# Reading a Greasy Groove with Charged Edges: A Nanobody Against a PIN-Family Toxin

The target is a putative bacterial toxin component of the PIN family, from a toxin-antitoxin system. The site studied here poses a mixed chemical problem. Much of it is greasy: L15, P19, L22, M25 and F62 offer carbon-rich surface, and F16, F52 and Y55 add aromatic rings. Yet R61 and R65 put positive charge along one edge, and exposed backbone invites hydrogen bonds. A binder must cover the oily parts without wasting the polar ones.

The binder is a nanobody, which meets the target mainly through three loops, CDR1 to CDR3. Both chains are numbered sequentially from their first residue.

Nothing here was measured: structures come from a prediction model, and its score for the interface, not a laboratory test, settles every verdict.

Target sequence: MRVMLDTNVLISMALFPNPQVLRIMEVVTWKYDLVISTYVIDEFREVVARKFPGYLSSVDRFLARLDYESAVMPLHIPENLYQIRDPNDYPILYAATHSNVDIFVTGDKDFADVRLTYPEILTPAEFLERYADGKSIVE

Starting nanobody sequence: EVQLVESGGGLVQAGGSLRLFCAASGFTFSDYTFAWLRQAPGKRREWVALISIFDITYYADSVKDRFTISRDNAKNTVSLQMNSLKPEDTAIYFCARIDLDGSLLWGQGTQVTVSS

Predicted complex (target, then binder):
Amino acid sequence: MRVMLDTNVLISMALFPNPQVLRIMEVVTWKYDLVISTYVIDEFREVVARKFPGYLSSVDRFLARLDYESAVMPLHIPENLYQIRDPNDYPILYAATHSNVDIFVTGDKDFADVRLTYPEILTPAEFLERYADGKSIVE
Amino acid sequence: EVQLVESGGGLVQAGGSLRLFCAASGFTFSDYTFAWLRQAPGKRREWVALISIFDITYYADSVKDRFTISRDNAKNTVSLQMNSLKPEDTAIYFCARIDLDGSLLWGQGTQVTVSS
Repeated sequence: MRVMLDTNVLISMALFPNPQVLRIMEVVTWKYDLVISTYVIDEFREVVARKFPGYLSSVDRFLARLDYESAVMPLHIPENLYQIRDPNDYPILYAATHSNVDIFVTGDKDFADVRLTYPEILTPAEFLERYADGKSIVE
Repeated sequence: EVQLVESGGGLVQAGGSLRLFCAASGFTFSDYTFAWLRQAPGKRREWVALISIFDITYYADSVKDRFTISRDNAKNTVSLQMNSLKPEDTAIYFCARIDLDGSLLWGQGTQVTVSS
């Protein structure tokens, strides 16, 4: 099963870790296949370059060590495939629907109103409730 | 080869302070997030504080404003400054390295006992 994370989940994992995000990474890494779009990677790097100058080499090492499949996005995306309130979320939704992923994990409330049968759009809490077994592979 | 060694635990009166240290060896220290966790007798292990590779910190509500996690990349150490200690803080305290897959590497722990 292939799981895609949005940019904010990836940022939390790298910069602002907490027990929930650490649990997500454990479940995804040990049981499933992590997929990250090139759009999300580019946005992550842009955020770090802007807000944490001097840490880009740390980001590069983090991404190089993370076991994921990169989903390559086209430079030009068809317009008007989805109705979404925040236009900055449109490329993220396009990536989630065109990367052959089963689950898209996001905490962004703008995605809560998107009616899709595939992929499943879940919050971090919903993902853990449905797909985390009660037993961690971590000790 | 890979090791985390905690120190600084002991017996302290309520309202007192302690500073815990965690010495790391056998890996590139600056590449990892670290945590302090604790386990009281008869209770499950709970996390206390985290510090990211960017020095950004997170604290459990029960210790916020009393405890401070810090790291020293030059000395390969993680510290936990514990102020205003309470009997409820009595536990074995563990230093942990957090891997990218969410797994933890633990030290052996250091006992902290807070008497009333």

The starting design is the first template. Each new design is compared with the current template and replaces it only if predicted to bind better.

## CDR3 beside the arginine edge

Problem: S52Y/G102F changes one residue in CDR2 and one in CDR3. Keep or toss, binding-wise?

Solution: Toss; predicted binding is far worse, and the template stays. In the template, the S52 side chain hydrogen-bonds to the backbone of target L15 and touches P17, while G102 only grazes L22 and E26. With both mutations, the model finds no dependable placement, so there are no new contacts to interpret. Two large rings replacing two small residues may simply be too bulky, but the pair cannot say which one matters.

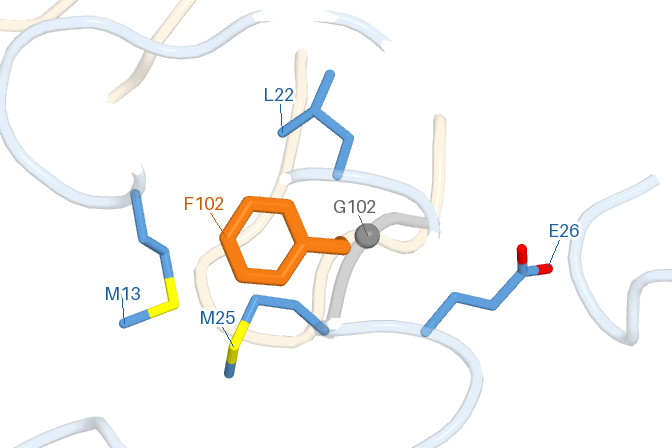
Close-up of G102F laid onto the earlier design's pose, with the old side chain gray, the new one orange, and target residues M13, L22, M25 and E26 blue. In every panel, a dashed line is a polar contact in that particular model; the text follows the consensus of the predictions, so the two can differ.

Problem: Evaluate the effect of D31W/L100M, in CDR1 and CDR3, on the affinity of the binder for the target.

Solution: Predicted affinity decreases, so the template is unchanged. D31 forms a salt bridge with target R61 and lies against R65. W31 still touches both arginines but has no negative charge to offer them. M100 keeps F62 and R65 but loses L100's contact with L66. Y32 gains a hydrogen bond to R65, evidently not enough to compensate. The lost charge is a plausible cause, though M100 may share the blame.

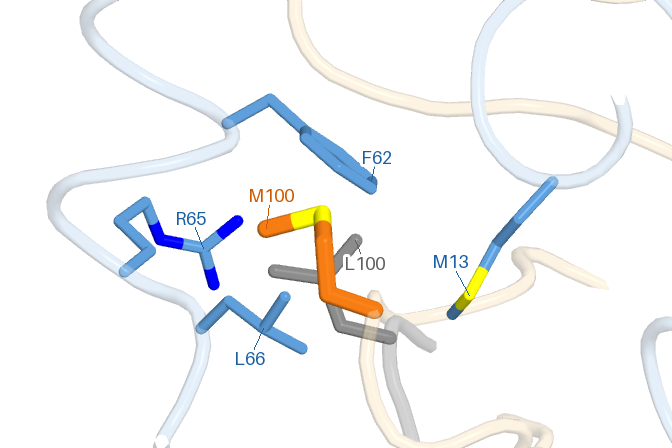
Close-up of L100M with target residues M13, F62, R65 and L66.

Problem: Tag the L100V variant, a single mutation in CDR3, with one of: better, worse, tie.

Solution: Better, by prediction, and L100V becomes the template. V100 touches the same target residues as L100 did: F62, R65 and L66. Nearby, S103 now reaches W30. Since the mutation stands alone, the gain belongs to it. A likely reading is that this greasy spot prefers a shorter side chain.

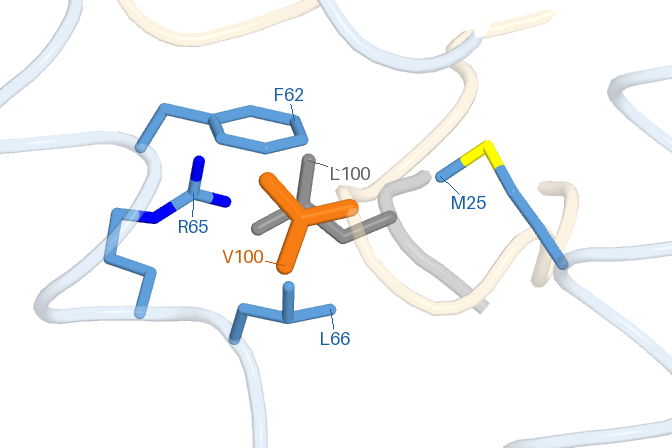
Close-up of L100V with target residues M25, F62, R65 and L66.

Problem: Honestly, is D101Y/S103F, a pair of CDR3 mutations, bad news for binding?

Solution: Yes, predicted binding suffers, and the template holds. D101 uses its backbone to hydrogen-bond with target T29 and W30. Y101 makes different bonds, to the backbones of E26 and R65, and touches D67 while keeping T29. F103 stays on W30, as S103 did. Elsewhere, D99 loses its salt bridge with R65, Y32 leaves R65, and W106 leaves V138, while R44 sits near the like-charged K135. The added aromatic bulk perhaps disturbs more than it supplies, but the two mutations are not separated.

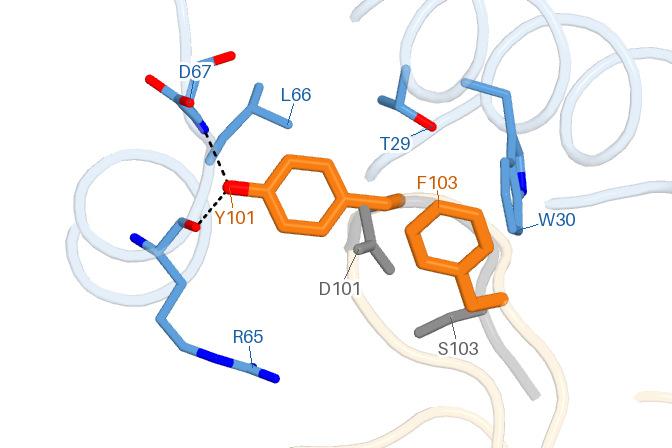
Close-up of D101Y and S103F with target residues T29, W30, R65, L66 and D67.

Problem: I am working through a panel of designs and would appreciate your view: does D99S/D101N, again in CDR3, make the binder stick better to the target?

Solution: No, predicted binding stays roughly where it was, so the template remains. D99 has a salt bridge with target R65; S99 has no steady contact at all. N101 keeps the backbone hydrogen bond to T29 and its contact there, but drops the bond to W30. Losing a charge pair without a clear penalty suggests that this one contributes little, unless N101 is quietly compensating.

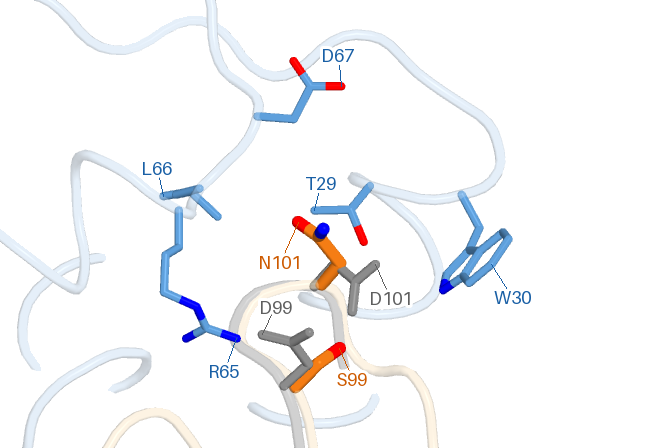
Close-up of D99S and D101N with target residues T29, W30, R65, L66 and D67.

## CDR2 and its neighbors across the L15–P19 loop

Problem: For a report, a short answer would help: what is the expected effect on binding of F54I/Y58W, both in CDR2?

Solution: It is expected to enhance binding by a large margin, and the design becomes the template. F54 touches target A14, L15, Y55 and V59; I54 settles on L15, F52 and Y55. W58 stays on N18 and P19, where Y58 was. L50 gains N18, I53 gains L15 and D101 gains W30, while R44 leaves E139, I56 leaves L15 and S103 leaves W30. A compact aliphatic side chain may suit the first pocket and a broad ring the second, but the credit is shared.

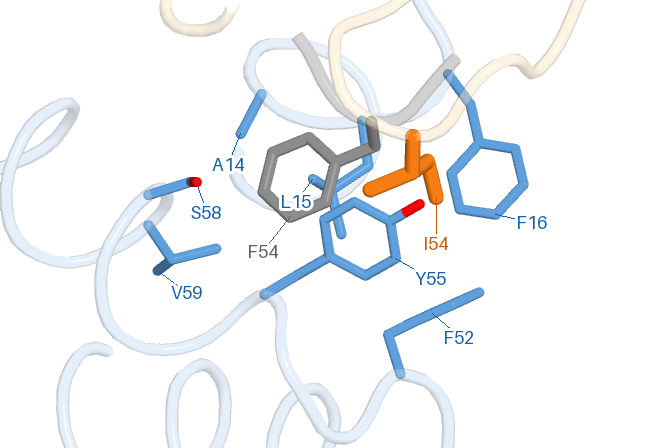
Close-up of F54I with target residues A14, L15, F16, F52, Y55, S58 and V59.

Problem: D31E/T33S makes two conservative changes in CDR1. Keep or toss?

Solution: Toss; binding is predicted to worsen, and the template stays. On paper, E31 looks generous: it keeps D31's salt bridge with target R61 and adds one with R65. S33, like T33, makes only slight contact with P17. Y32 also gains a hydrogen bond to R65, while I53 loses L15 and L50 swaps N18 for P17. These contacts do not account for the drop, a reminder that counting salt bridges is not enough.

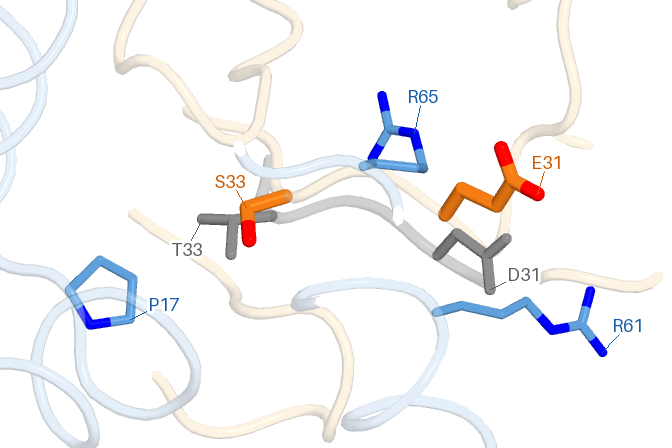
Close-up of D31E and T33S with target residues P17, R61 and R65.

Problem: Evaluate the effect of V100L, a CDR3 mutation, on the affinity of the binder for the target.

Solution: Predicted affinity decreases, and V100 stays in the template. L100 touches the same target trio as V100: F62, R65 and L66. D99 loses its salt bridge with R65, but D99S/D101N lost that too without clear harm. The simpler inference is size: the shorter valine again looks like the better fit, now with I54 and W58 in place.

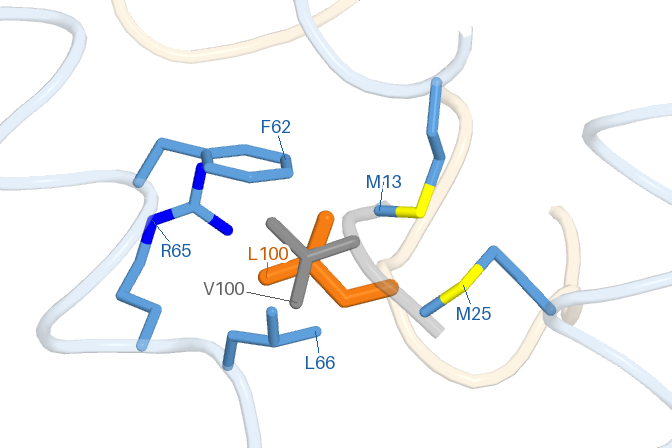
Close-up of V100L with target residues M13, M25, F62, R65 and L66.

Problem: Tag the T33I/D101N variant, which alters CDR1 and CDR3, with one of: better, worse, tie.

Solution: Tie, as far as the model can tell, so the template is kept. I33 makes firmer contact with target P17 and adds F62, where T33 only brushed P17. N101 keeps its backbone bond to T29 but gives up W30, and I53 leaves L15. The extra greasy contact at 33 may be offset by these losses, though the pair leaves that open.

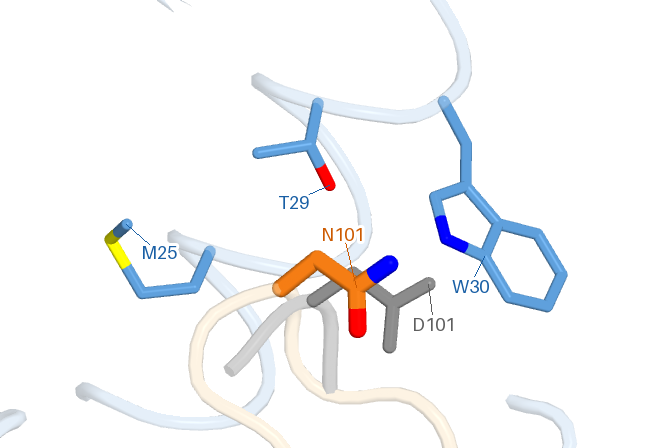
Close-up of D101N with target residues M25, T29 and W30.

Problem: Is T33M, a lone CDR1 mutation, bad news for binding?

Solution: No, it is neutral news: predicted binding hardly moves, and T33 remains in the template. M33 reaches target P17 and M25, well beyond T33's light touch on P17. L50 gains P17, while I53 loses L15. A longer, greasier side chain is evidently tolerated here, but its added contacts bring no visible benefit.

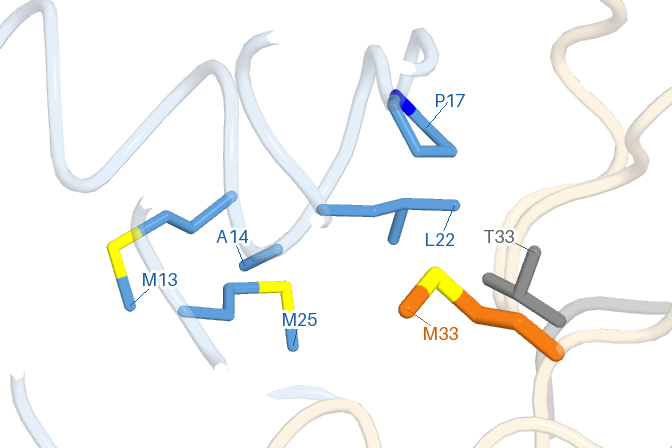
Close-up of T33M with target residues M13, A14, P17, L22 and M25.

Problem: Does I54V/W58Y, a pair of CDR2 mutations, make the binder stick better to the target?

Solution: No, binding is predicted to stay about level, and the template is unchanged. V54 keeps I54's target contacts with L15, F52 and Y55, and Y58 keeps W58's with N18 and P19. R44 also gains E139. Each swap preserves the character of its side chain, branched and aliphatic at 54, aromatic at 58, which plausibly explains the even result.

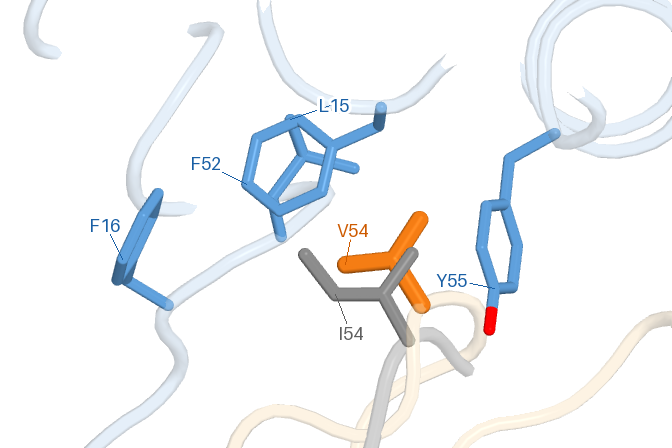
Close-up of I54V with target residues L15, F16, F52 and Y55.

## The L22 surface and the loops around it

Problem: What is the expected effect on binding of L50Y, a single mutation in CDR2?

Solution: It is expected to diminish binding severely, so L50 stays in the template. L50 rests on target N18 and L22. Y50 gains a side-chain hydrogen bond to the backbone of P17 and touches P17 and N18, but abandons L22. S52 also leaves P17 and W58 leaves N18, while D55 of the binder bonds to Y55 of the target. Swapping greasy contact with L22 for a polar bond is probably a poor trade.

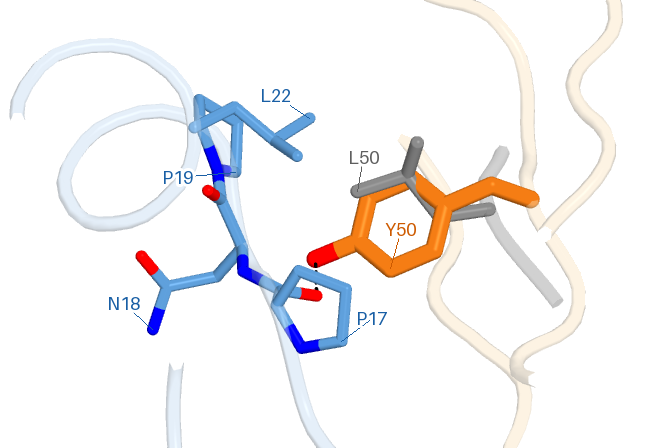
Close-up of L50Y with target residues P17, N18, P19 and L22.

Problem: Y32W enlarges an aromatic residue in CDR1. Keep or toss, binding-wise?

Solution: Either; predicted binding is unaffected, and the template keeps Y32. W32 rests more firmly on target R65 than Y32 did. Next door, D31 gains a hydrogen bond to S58 but loses its backbone bond to R65. Gains and losses seem to balance.

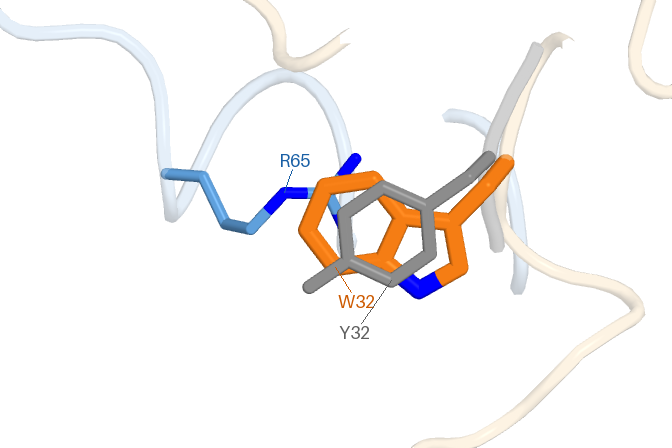
Close-up of Y32W with target residue R65.

Problem: Evaluate the effect of D101H, in CDR3, on the affinity of the binder for the target.

Solution: No discernible effect on affinity is predicted, and D101 stays in the template. H101 keeps the backbone hydrogen bonds to target T29 and W30, then adds contacts with L66 and D67 and a side-chain bond to the backbone of D67. Contact with W30's side chain goes, as does D99's salt bridge with R65. Because the backbone bonds survive, the side chain at 101 may have some freedom.

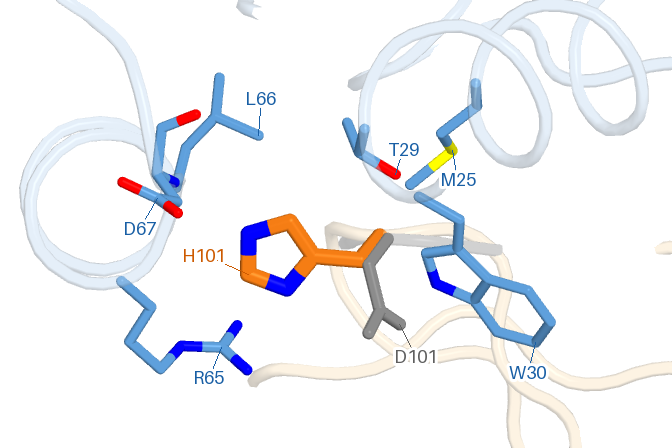
Close-up of D101H with target residues M25, T29, W30, R65, L66 and D67.

Problem: Tag the W58M variant, a CDR2 mutation, with one of: better, worse, tie.

Solution: Worse, by prediction, so W58 stays in the template. M58 still touches the same target residues, N18 and P19. What disappears is the aromatic ring, and the likely inference is that a ring covers this proline-containing stretch better than a thin, flexible chain.

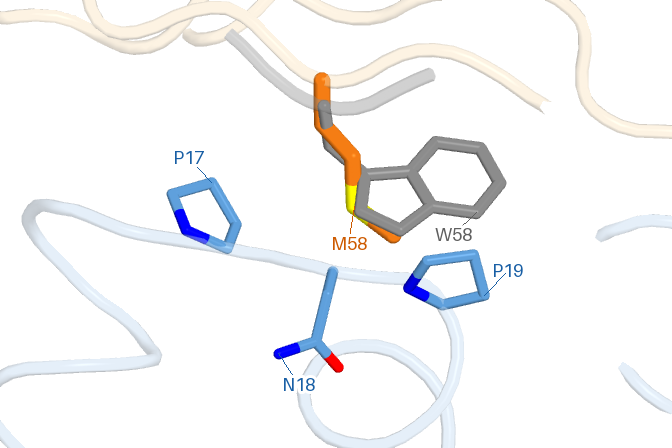
Close-up of W58M with target residues P17, N18 and P19.

Problem: Is I56S/D99E, one mutation in CDR2 and one in CDR3, bad news for binding?

Solution: No, good news: predicted binding rises, and this design becomes the template. S56 still meets target F16, as I56 did. E99 gives up D99's salt bridge with R65 and lies only loosely near M25. D31 gains a hydrogen bond to S58 and R44 regains E139, while D101 leaves T29's side chain. The contacts do not clearly explain the gain, and neither mutation can claim it alone.

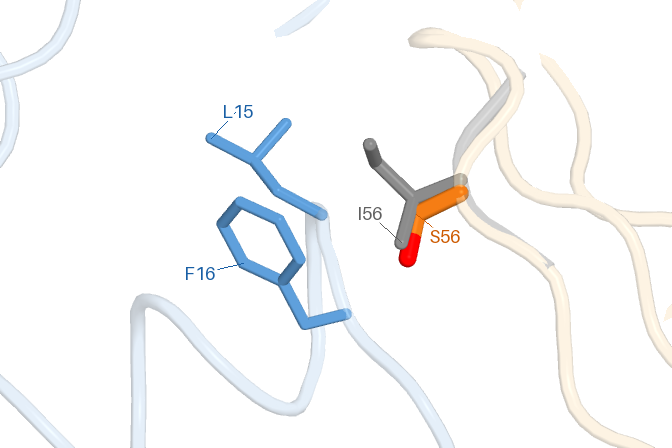
Close-up of I56S with target residues L15 and F16.

Problem: Does I54Y/G102H, in CDR2 and CDR3, make the binder stick better to the target?

Solution: No, it is predicted to make binding worse, and the template stands. Y54 touches the same target residues as I54: L15, F16, F52 and Y55. H102 makes fuller contact with L22, M25 and E26 than G102 did. But D31 loses S58 and D101 loses W30. Added bulk at either position could be responsible; the pair does not tell them apart.

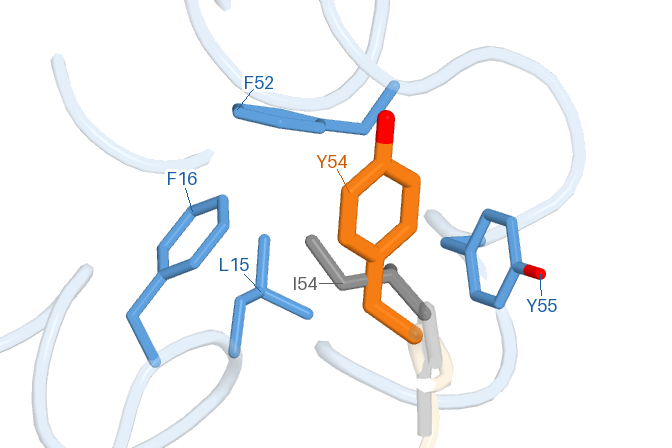
Close-up of I54Y with target residues L15, F16, F52 and Y55.

Problem: What is the expected effect on binding of L50H/V100F, in CDR2 and CDR3?

Solution: It is expected to diminish binding, so the template is kept. H50 holds target N18 and P19 but loses L22; F100 holds F62 and R65 but loses L66. D31 gains a salt bridge with R65, yet drops S58, and Y32 leaves R65. Less greasy contact is a reasonable explanation, shared between the two mutations.

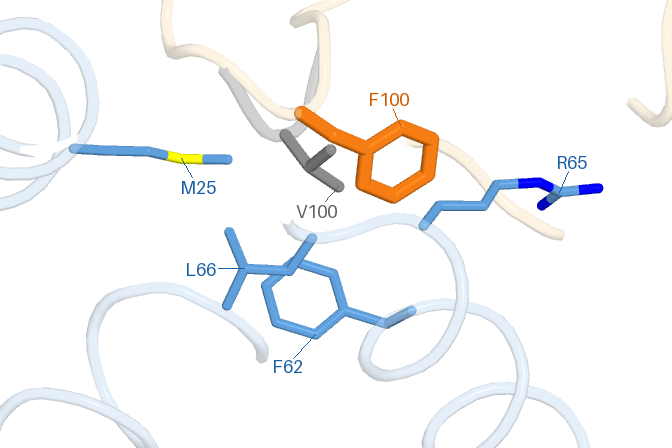
Close-up of V100F with target residues M25, F62, R65 and L66.

## The whole interface

The overall best is the template set by I56S/D99E. It differs from the starting design by L100V, F54I, Y58W, I56S and D99E, and is predicted to bind far better.

Final nanobody sequence: EVQLVESGGGLVQAGGSLRLFCAASGFTFSDYTFAWLRQAPGKRREWVALISIIDSTWYADSVKDRFTISRDNAKNTVSLQMNSLKPEDTAIYFCARIEVDGSLLWGQGTQVTVSS

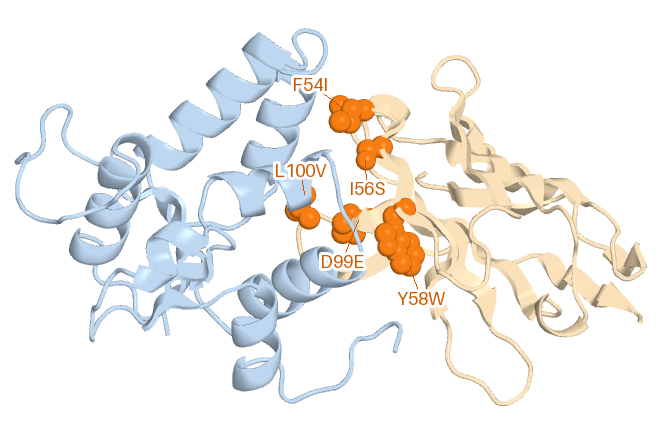
The whole final complex, with the target pale blue, the binder pale orange, and the side chains that differ from the start shown as orange spheres.

## What this target wants from a binder

The predictions favor a binder that fits the greasy surface closely rather than one that collects the most contacts. At binder position 100, facing target F62, R65 and L66, valine is the clearest choice: it beats leucine in both direct comparisons, and designs with methionine or phenylalanine there also fall short, though each carries a second mutation.

Position 50 favors leucine, which reaches target L22. Tyrosine is strongly disfavored, and histidine appears in a weaker pair; both lose that contact. Position 54, over L15, F52 and Y55, seems to want a branched aliphatic side chain, isoleucine or valine, rather than an aromatic one, though every test there was paired. Position 58, on N18 and P19, favors an aromatic ring: tryptophan and tyrosine both appear serviceable, while methionine does not.

Aspartate at 31 is worth keeping near R61. Replacements by tryptophan and glutamate both sit in weaker designs, but always with a partner mutation. The salt bridge from 99 to R65 looks dispensable. Positions 32, 33 and 101 tolerate several changes, although some pairs involving 33 or 101 do worse.

What to avoid is bulk where the binder is small: large side chains at 52 and 102 appear only in weaker designs, a caution rather than a proven rule, since neither position was tested alone. And a new hydrogen bond or salt bridge is no guarantee of a gain if it costs a good greasy fit.